# Side-chain swaps in an antibody against a Nocardia DUF4351 protein

The target is a DUF4351 domain-containing protein from Nocardia, and the sequence used here may be a single domain of it.

Target sequence: MTVSDTSEADLLPLVDQLGPPAKEAIVTTAERLRAEGEARGEARGKARGRAEALIELLTVKFDSLPTHIIETVHAGTPEQVRTWTARILTATTLDEIFA

The site is a largely helical surface with an adjoining loop. The binder facing it is an antibody Fv, made of heavy and light variable domains.

Starting design: VH: QVQLPESGPRLVKPSETLSLTCSVSGESISNPNDHWTWIRQHPGKGLEWIGNIYSTGLAHYSPSLKTRLTISIDTSKNQFYLRLNSATAADTAVYYCARTTLPPTSSGSLIPGERVWGQGTTVTVSS VL: DIVMTQSPLSLPVTPGEPASISCRSSQSVVDSNGYSFVDWYLQKPGQSPQLLIYLASNRASGVPDRFSGSGSGTYFTLKISRVEAEDVGVYYCMQHYYLPLTFGQGTKVEIK

This is the structural model for those sequences.
């Protein structure tokens, strides 16, 4: 399942545990980056959009990211990126997301 | 063996755009486990990271240059590029491109390996 | 930004003697698995920088075993057990744990 296939219903309980600014940032960032990828109309745009969205979400939750996390995201398959994105709201550490 | 020649105009007038090309040979720029980097060295000074780009086309930039800087990649030409707008004398430097490989470890984690540098190209920003 | 501070900045040496260069980071550059994200470079006169040591202690391909690296956390050391004439140049540490990547100021090693 891609990030775009993850239903809002699956995420809503977890997003409600965050404060309103973080919740809005997560949803708005995912929507914006998905639309930008589709507007560009190319497979590279989709891969760039997924990576950029995940990096922005991780930055919201963890402040700054080690470079090896950024590198891992860029090397991730669409399925891996989807899995990592789904884990953001329940994980308390970066290790839990990328395990 | 991978080679990373840098090319572009060596003299740039102030306010114009500094544009450089890194031509990659000996391996594909499309490998998702690699990323491509620009570094510069001012005359008589140390090294400064400019930014890097991944095969996805997403770049990361030094905060001091971010507002003027674009790094891009063209996988069909096996090249990546540096464009620095509104050049000033402070941008006079030797510019290097570099490749970083990220071989998997036994655990499957990606850990940066050896970094290979180009020979460098001098750019002077002067009237 | 993580500041990398090298010491000394100038290091005159006699061939055959040991040399030691230190590098301190303004914050930890070690991940949860214990990898230290510090590399050492040598820039010989007129050349581009070449990698000597990656991840604090691993010698790069083709680097002589007289070069060694050590350290953890915020303090890192490059040692040359017996300096040779070809080892002159400027040595840089670099952290690559957080962006922006940052270099130390350089240590100029030269023959007395």

Binder residues carry the prefix H: or L: for their chain, while residues without a prefix belong to the target. Numbering runs sequentially along each chain and follows no antibody scheme. All structures and changes in binding described here are computational predictions, and none has been checked by measurement.

At the start, the heavy chain covers Ile70, Glu71 and His74 and reaches Arg48 and Glu52. The light chain follows the loop from Ser64 to Pro66 onto the helical Thr67 and His68, and also hydrogen-bonds to Asp95. Each design applies swaps to the parent sequence, meaning the best one so far, and is judged against it.

## H:Leu102 to Tyr and L:Tyr98 to His

With these two swaps, the binder is predicted to grip the target far worse. H:Tyr102 rests against Glu71 as the leucine does in the parent sequence. L:His98 still covers Ser64 to Pro66 and adds a hydrogen bond to the Leu65 backbone.

Nearby, H:Tyr54 gains a hydrogen bond to Glu71 but leaves Ile70, H:His35 leaves Glu71, and H:Thr56 loses its bond to His74. The bulkier H:Tyr102 may displace its neighbours, though neither swap is tested alone. New hydrogen bonds evidently do not guarantee a better design.

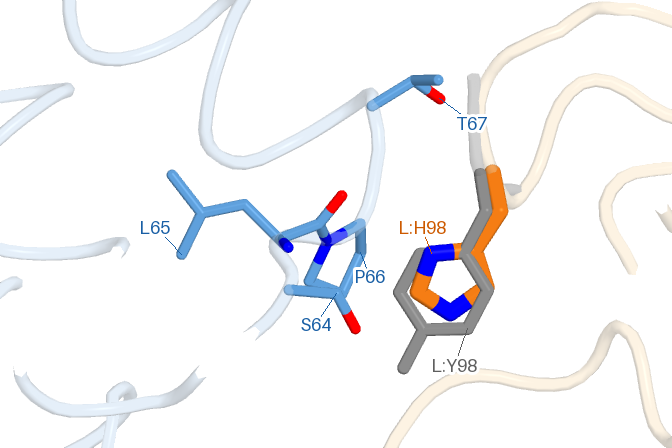
L:Tyr98 to His beside target Ser64 to Thr67, with the old side chain gray, the new one orange and the target residues blue. Here and below, any dashes link polar atoms that lie close in one sampled model; some don't hold up in repeat predictions, and the text doesn't count them.

## H:Leu110 to Thr

In this model, the swap appears to leave the binder no better or worse at binding. The leucine, in CDR-H3, only grazes His68, Glu71, Thr72 and Ala75, and threonine grazes all but Ala75. So loosely engaged a side chain probably has little hydrophobic contact to lose. The parent sequence stays.

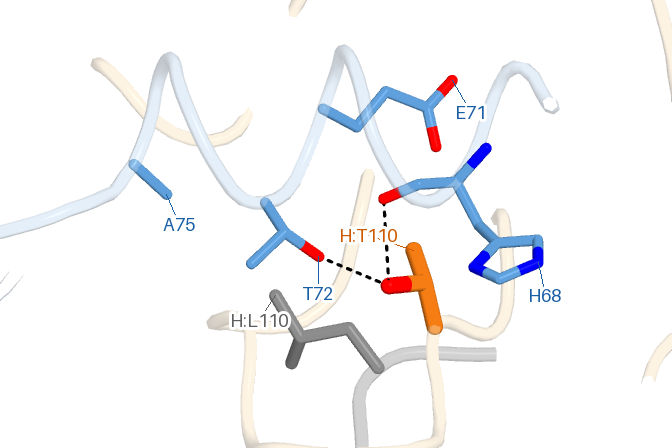
H:Leu110 to Thr with target His68, Glu71, Thr72 and Ala75.

## H:Thr56 to His and L:Leu99 to Trp

Relative to the parent sequence, this pair makes the predicted interaction weaker. In CDR-H2, H:Thr56 both touches His74 and hydrogen-bonds to it, whereas histidine keeps the touch and reaches Arg44 but drops the bond. In CDR-L3, tryptophan meets the same Thr67 and Ile70 as leucine, while H:Tyr54 loses Ile70.

Backbone hydrogen bonds gained elsewhere, to Thr67 and Thr72, do not compensate. One or both rings may be too large for their positions.

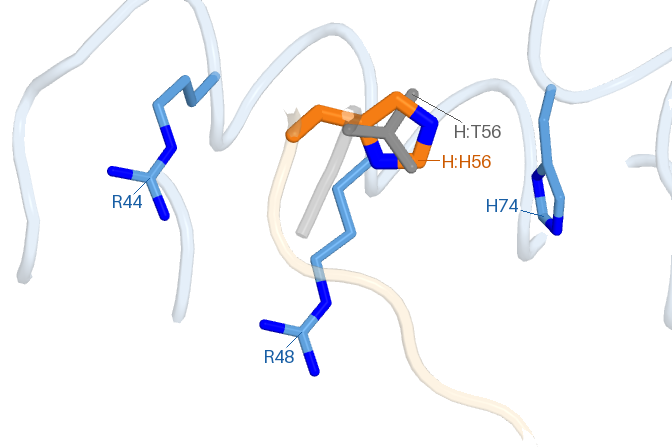
H:Thr56 to His with target Arg44, Arg48 and His74.

## H:Ser109 to Thr

The computed effect of this swap on binding is an improvement. Serine at this CDR-H3 position has no lasting contact with the target, but threonine settles against Thr72 and Phe98. Next door, the H:Leu110 backbone gains a hydrogen bond to Thr72.

As the only swap, it earns the credit. Threonine keeps the hydroxyl and adds a methyl group, which plausibly supplies nonpolar contact and steadies the loop. This design becomes the parent sequence.

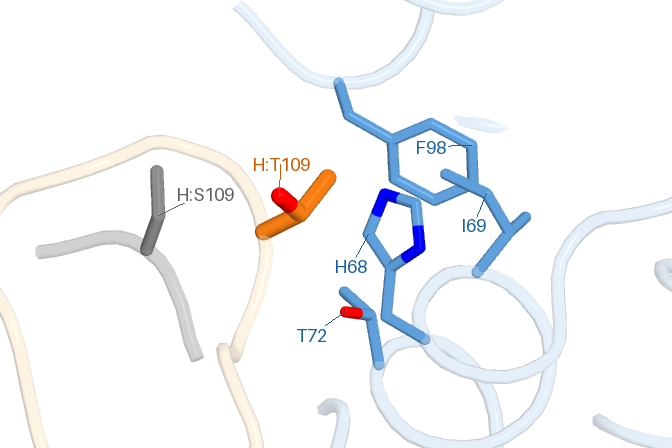
H:Ser109 to Thr with target His68, Ile69, Thr72 and Phe98.

## H:Thr56 to Tyr, L:Ser32 to Thr and L:Tyr97 to Thr

With these three swaps in place, predicted binding falls sharply. In the parent sequence, H:Thr56 hydrogen-bonds to His74, L:Ser32 does so to Asp95, and L:Tyr97 lies on Pro66 while pairing its backbone with that of Thr67.

The variant cannot be placed reliably on the target, so its contacts are unknown. Disturbing several anchors at once may be too much, but no single swap can be blamed.

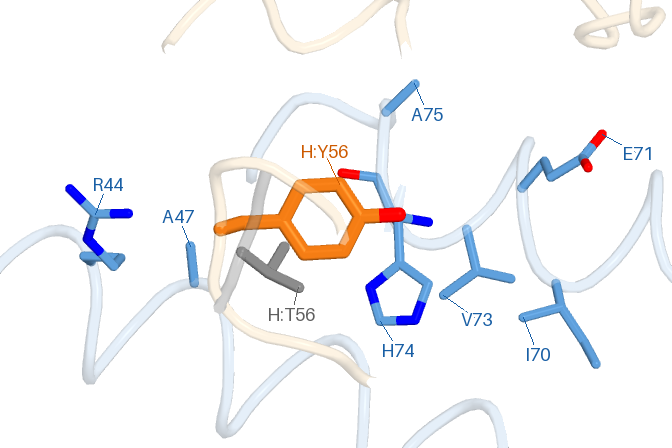
H:Thr56 to Tyr, laid onto the earlier design's pose, with target residues including Arg44, Ala47 and His74.

## H:Tyr54 to Thr, L:Ser32 to Asn and L:Leu99 to Thr

With this trio, the binder is expected to hold the target far less well. Before the swaps, H:Tyr54 spans Ile70, Glu71 and His74, L:Ser32 bonds to Asp95, and L:Leu99 sits against Thr67.

Again the modelled complex is too uncertain to show new contacts. Replacing a broad ring and a leucine with threonines removes nonpolar surface, which is one possible explanation.

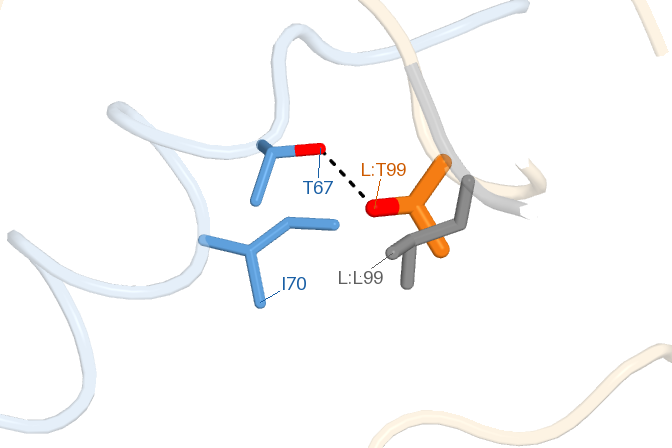
L:Leu99 to Thr with target Thr67 and Ile70.

## H:Thr109 to Ile, H:Ile111 to Ser and L:Leu99 to Ile

In the model, these swaps leave the binder much worse at binding. H:Ile109 keeps Phe98 but trades Thr72 for His68. H:Ser111 gives up the isoleucine's faint contact with His68, and L:Ile99 merely brushes Thr67 and Ile70, where leucine fits against Thr67.

CDR-H2 also loosens, with H:Thr56 leaving His74 and H:Leu58 leaving Arg48. These losses in an unchanged loop suggest that the overall fit shifts, although the responsible swap is unclear.

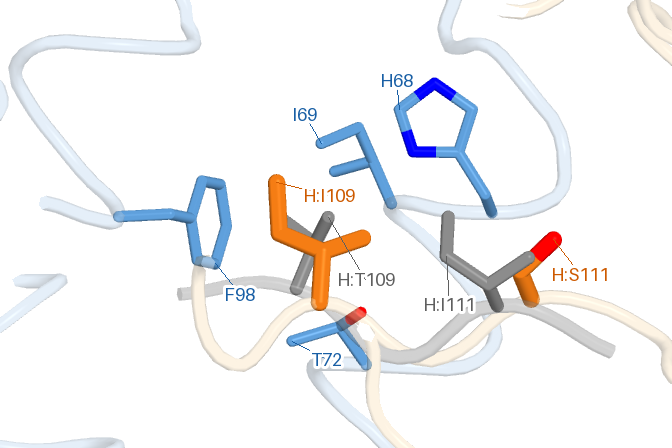
H:Thr109 to Ile and H:Ile111 to Ser with target His68, Ile69, Thr72 and Phe98.

## H:His60 to Ser, H:Leu110 to Ser and L:Asn33 to His

Relative to the parent sequence, these swaps make the modelled interaction stronger. H:Ser60 retains only a trace of the histidine's contact with Ile70. H:Ser110 loses the leucine's packing against Thr72 but keeps the backbone hydrogen bond. L:His33 just reaches Asp95, where asparagine makes no stable contact, and H:Tyr54 slips off Glu71.

The contacts mostly shrink and do not explain the gain. All three swaps pass into the parent sequence.

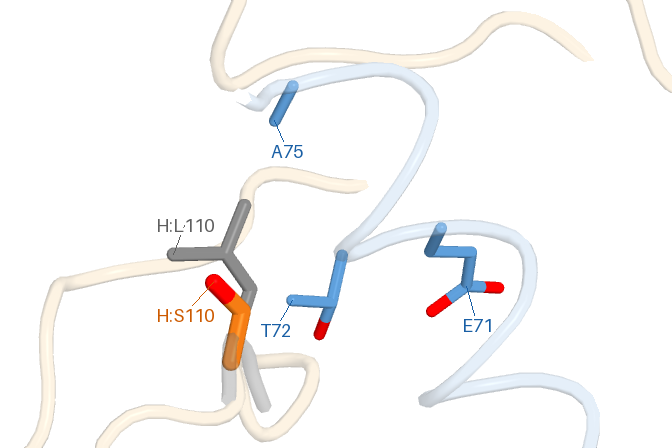
H:Leu110 to Ser with target Glu71, Thr72 and Ala75.

## H:Leu58 to Tyr, H:Leu102 to Arg and H:Ser107 to Gly

Judged against the new parent sequence, the predicted effect is a reduction in binding. H:Tyr58 keeps Glu52 and His74 but loses the leucine's contact with Arg48. H:Gly107 loses the serine's light touch on Phe98 and Ala99.

H:Arg102 still lies against Glu71, and opposite charges might suggest a salt bridge. Its new hydrogen bond goes to the Glu71 backbone instead, so the arginine may lose contact with water without gaining a charged partner.

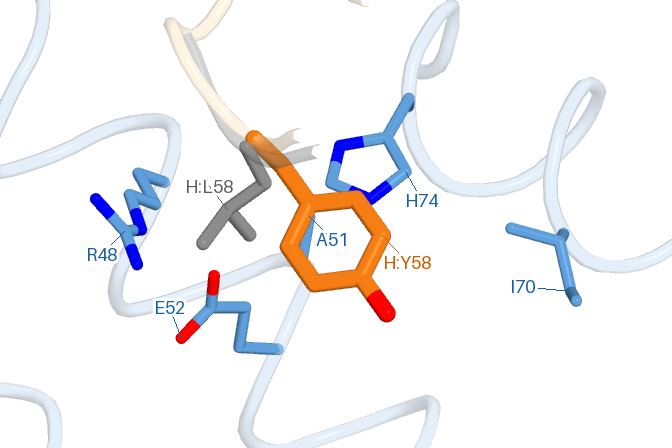
H:Leu58 to Tyr with target Arg48, Ala51, Glu52, Ile70 and His74.

## H:His35 to Phe and H:Leu58 to Gly

With this pair in place, predicted binding rises. In CDR-H1, H:Phe35 stays against Glu71 without the histidine's hydrogen bond. H:Gly58 only skims Arg48, Glu52 and His74, where the leucine makes full contact.

Meanwhile H:Thr56 gains contact with Ala47 and Arg48, and H:Tyr54 returns to Glu71. Removing the leucine may let CDR-H2 sit closer, or phenylalanine may better suit the nonpolar stem of Glu71. The two effects cannot be separated, and both swaps are carried forward.

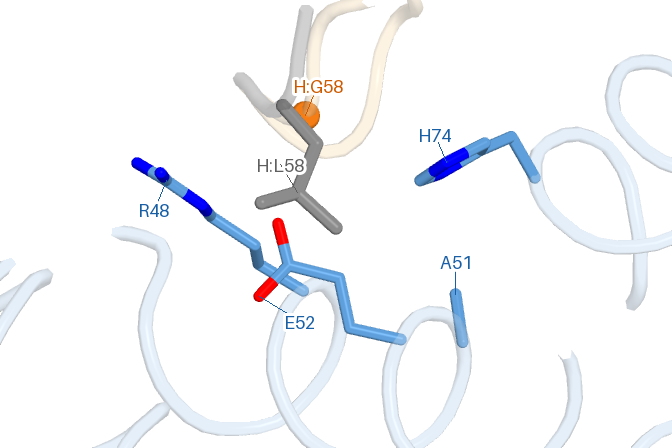
H:Leu58 to Gly with target Arg48, Ala51, Glu52 and His74.

## H:Ser107 to Leu, L:Ser32 to Lys and L:Tyr98 to Ile

With these swaps, the binder's predicted grip is about the same. H:Leu107, like serine, hardly reaches Phe98 and Ala99. L:Lys32 turns the hydrogen bond with Asp95 into a salt bridge, while L:Ile98 loses most of the tyrosine's contact along Ser64 to Pro66. A gain and a loss may cancel, or both may be small. The swaps are not kept.

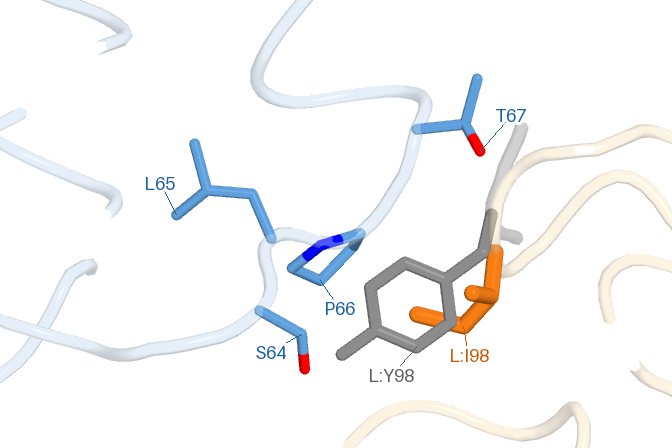
L:Tyr98 to Ile with target Ser64, Leu65, Pro66 and Thr67.

## H:Leu102 to Asp and H:Gly108 to Asn

In this model, the pair appears to leave the binder far worse at binding. Aspartate replaces a nonpolar contact with a negative charge close to Glu71, making repulsion a likely cause.

H:Asn108 also loses the glycine's slight contacts with Thr72, Trp84 and Phe98, and H:Thr109, H:Ser110 and H:Ile111 let go of Phe98, Thr72 and His68 respectively. Glycine permits unusual backbone angles, so replacing it may contribute by reshaping CDR-H3.

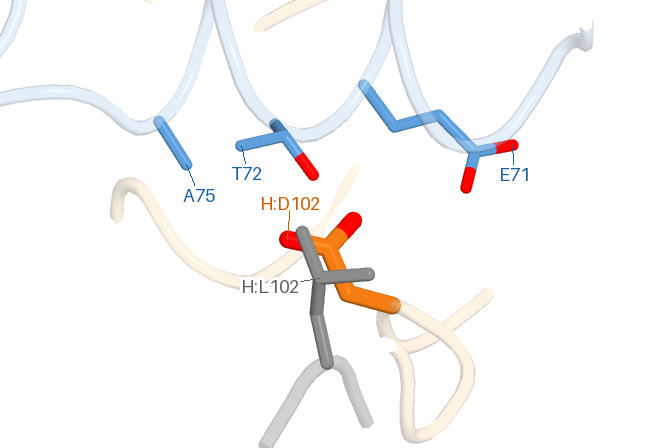
H:Leu102 to Asp with target Glu71, Thr72 and Ala75.

## L:Ser32 to His and L:Tyr97 to Trp

Relative to the parent sequence, the computed interaction is neither stronger nor weaker. L:His32 keeps the hydrogen bond to Asp95 and also leans against it. L:Trp97 preserves the Pro66 contact and the backbone bonds to Thr67, and extends to His68. One aromatic ring seems able to stand in for another against the proline, but the extra contact brings no clear benefit, and the parent sequence stays.

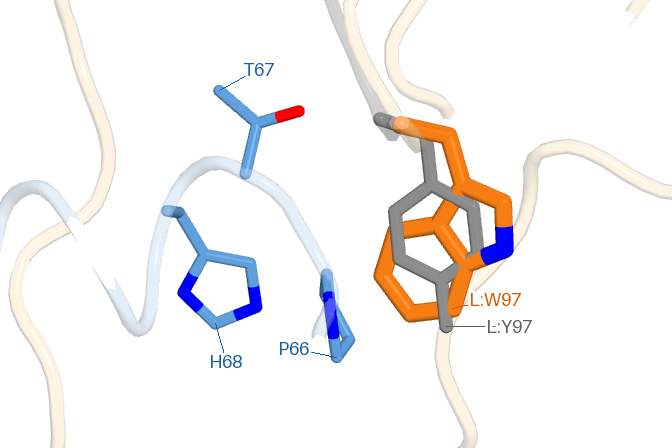
L:Tyr97 to Trp with target Pro66, Thr67 and His68.

## H:Pro32 to Tyr

The predicted effect of this swap on binding is neutral. Tyrosine turns a glancing CDR-H1 contact with Ala75 into a firmer one, and H:Thr109 picks up Ile69. An alanine offers a large ring little surface to bury, which may be why nothing is gained. Proline is retained.

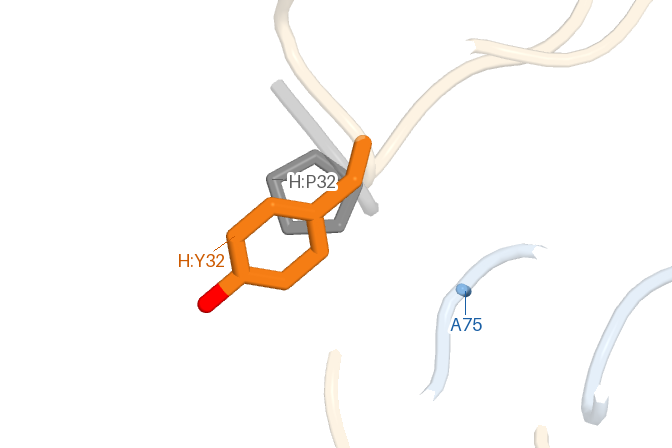
H:Pro32 to Tyr with target Ala75.

## L:His96 to Asn and L:Tyr98 to Met

With these CDR-L3 swaps in place, modelled binding stays level. L:Asn96 brushes Thr67 just as histidine does, and L:Met98 covers Ser64 to Pro66 like tyrosine. At His68, a backbone bond from H:Ser110 appears as contact with H:Ile111 disappears. A flexible nonpolar chain apparently serves this target loop as well as a ring. The parent sequence is unchanged.

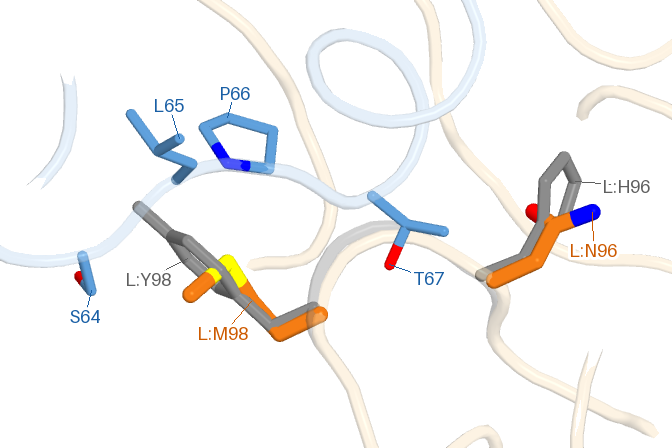
L:Tyr98 to Met and L:His96 to Asn with target Ser64 to Thr67.

## H:Ser110 to Leu and H:Ile111 to Arg

With this pair, the binder is expected to grip about as well as before. H:Leu110 keeps the backbone bond to Thr72 and adds one to His68, while H:Arg111 takes over the isoleucine's contact with His68. Neither swap is kept.

Together with the earlier threonine and serine variants, this suggests that H:Ser110 contributes mainly through its backbone.

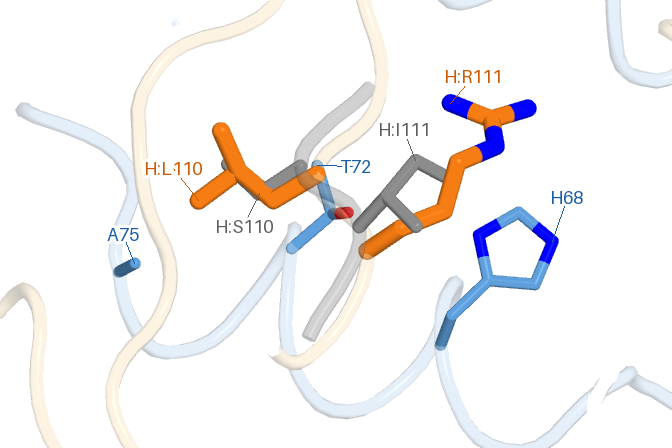
H:Ser110 to Leu and H:Ile111 to Arg with target His68, Thr72 and Ala75.

## The resulting design

The best design overall combines H:His35 to Phe, H:Leu58 to Gly, H:His60 to Ser, H:Ser109 to Thr, H:Leu110 to Ser and L:Asn33 to His. It is predicted to bind far better than the starting design, and its interface is modelled with confidence.

Final design: VH: QVQLPESGPRLVKPSETLSLTCSVSGESISNPNDFWTWIRQHPGKGLEWIGNIYSTGGASYSPSLKTRLTISIDTSKNQFYLRLNSATAADTAVYYCARTTLPPTSSGTSIPGERVWGQGTTVTVSS VL: DIVMTQSPLSLPVTPGEPASISCRSSQSVVDSHGYSFVDWYLQKPGQSPQLLIYLASNRASGVPDRFSGSGSGTYFTLKISRVEAEDVGVYYCMQHYYLPLTFGQGTKVEIK

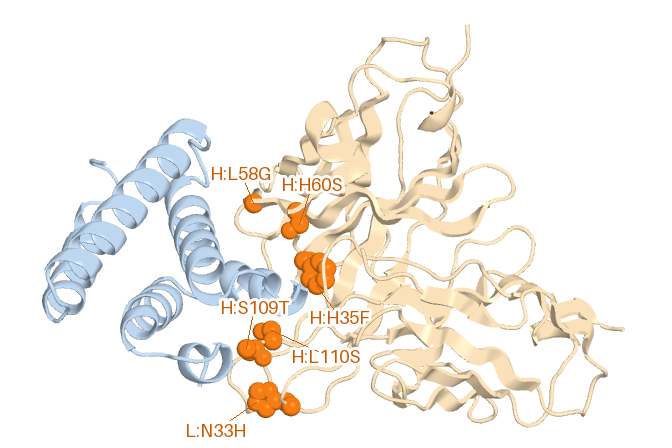
The whole final complex, with the target pale blue, the binder pale orange and the side chains that differ from the start as orange spheres.

## What this target wants from a binder

The predictions favor uncharged packing around Glu71, supplied by H:Phe35, H:Leu102 and H:Tyr54, whose ring also covers Ile70 and His74. Beside them they favor compact residues, with H:Thr56 hydrogen-bonding to His74 and H:Gly58 possibly making room. In CDR-H3, H:Thr109 against Thr72 and Phe98 is the one gain traced to a single swap, and the H:Ser110 backbone adds a bond to Thr72.

On the light chain, the favored designs keep an aromatic residue such as L:Tyr97 on Pro66, backbone bonds to Thr67, L:Leu99 against Thr67 and L:Phe37 against His68. Asp95 accepts L:Ser32, L:His32 or L:Lys32 as a polar partner, and L:Tyr98 can apparently give way to methionine or isoleucine.

The predictions argue against charge or a bulky ring in place of H:Leu102, rings in place of H:Thr56 or H:Gly58, and the tested replacements of H:Tyr54, H:Gly108 and L:Leu99. These cautions all come from combined swaps, so each is provisional. Added contact alone often brings no predicted gain, and a swap is best judged by what happens to the whole interface.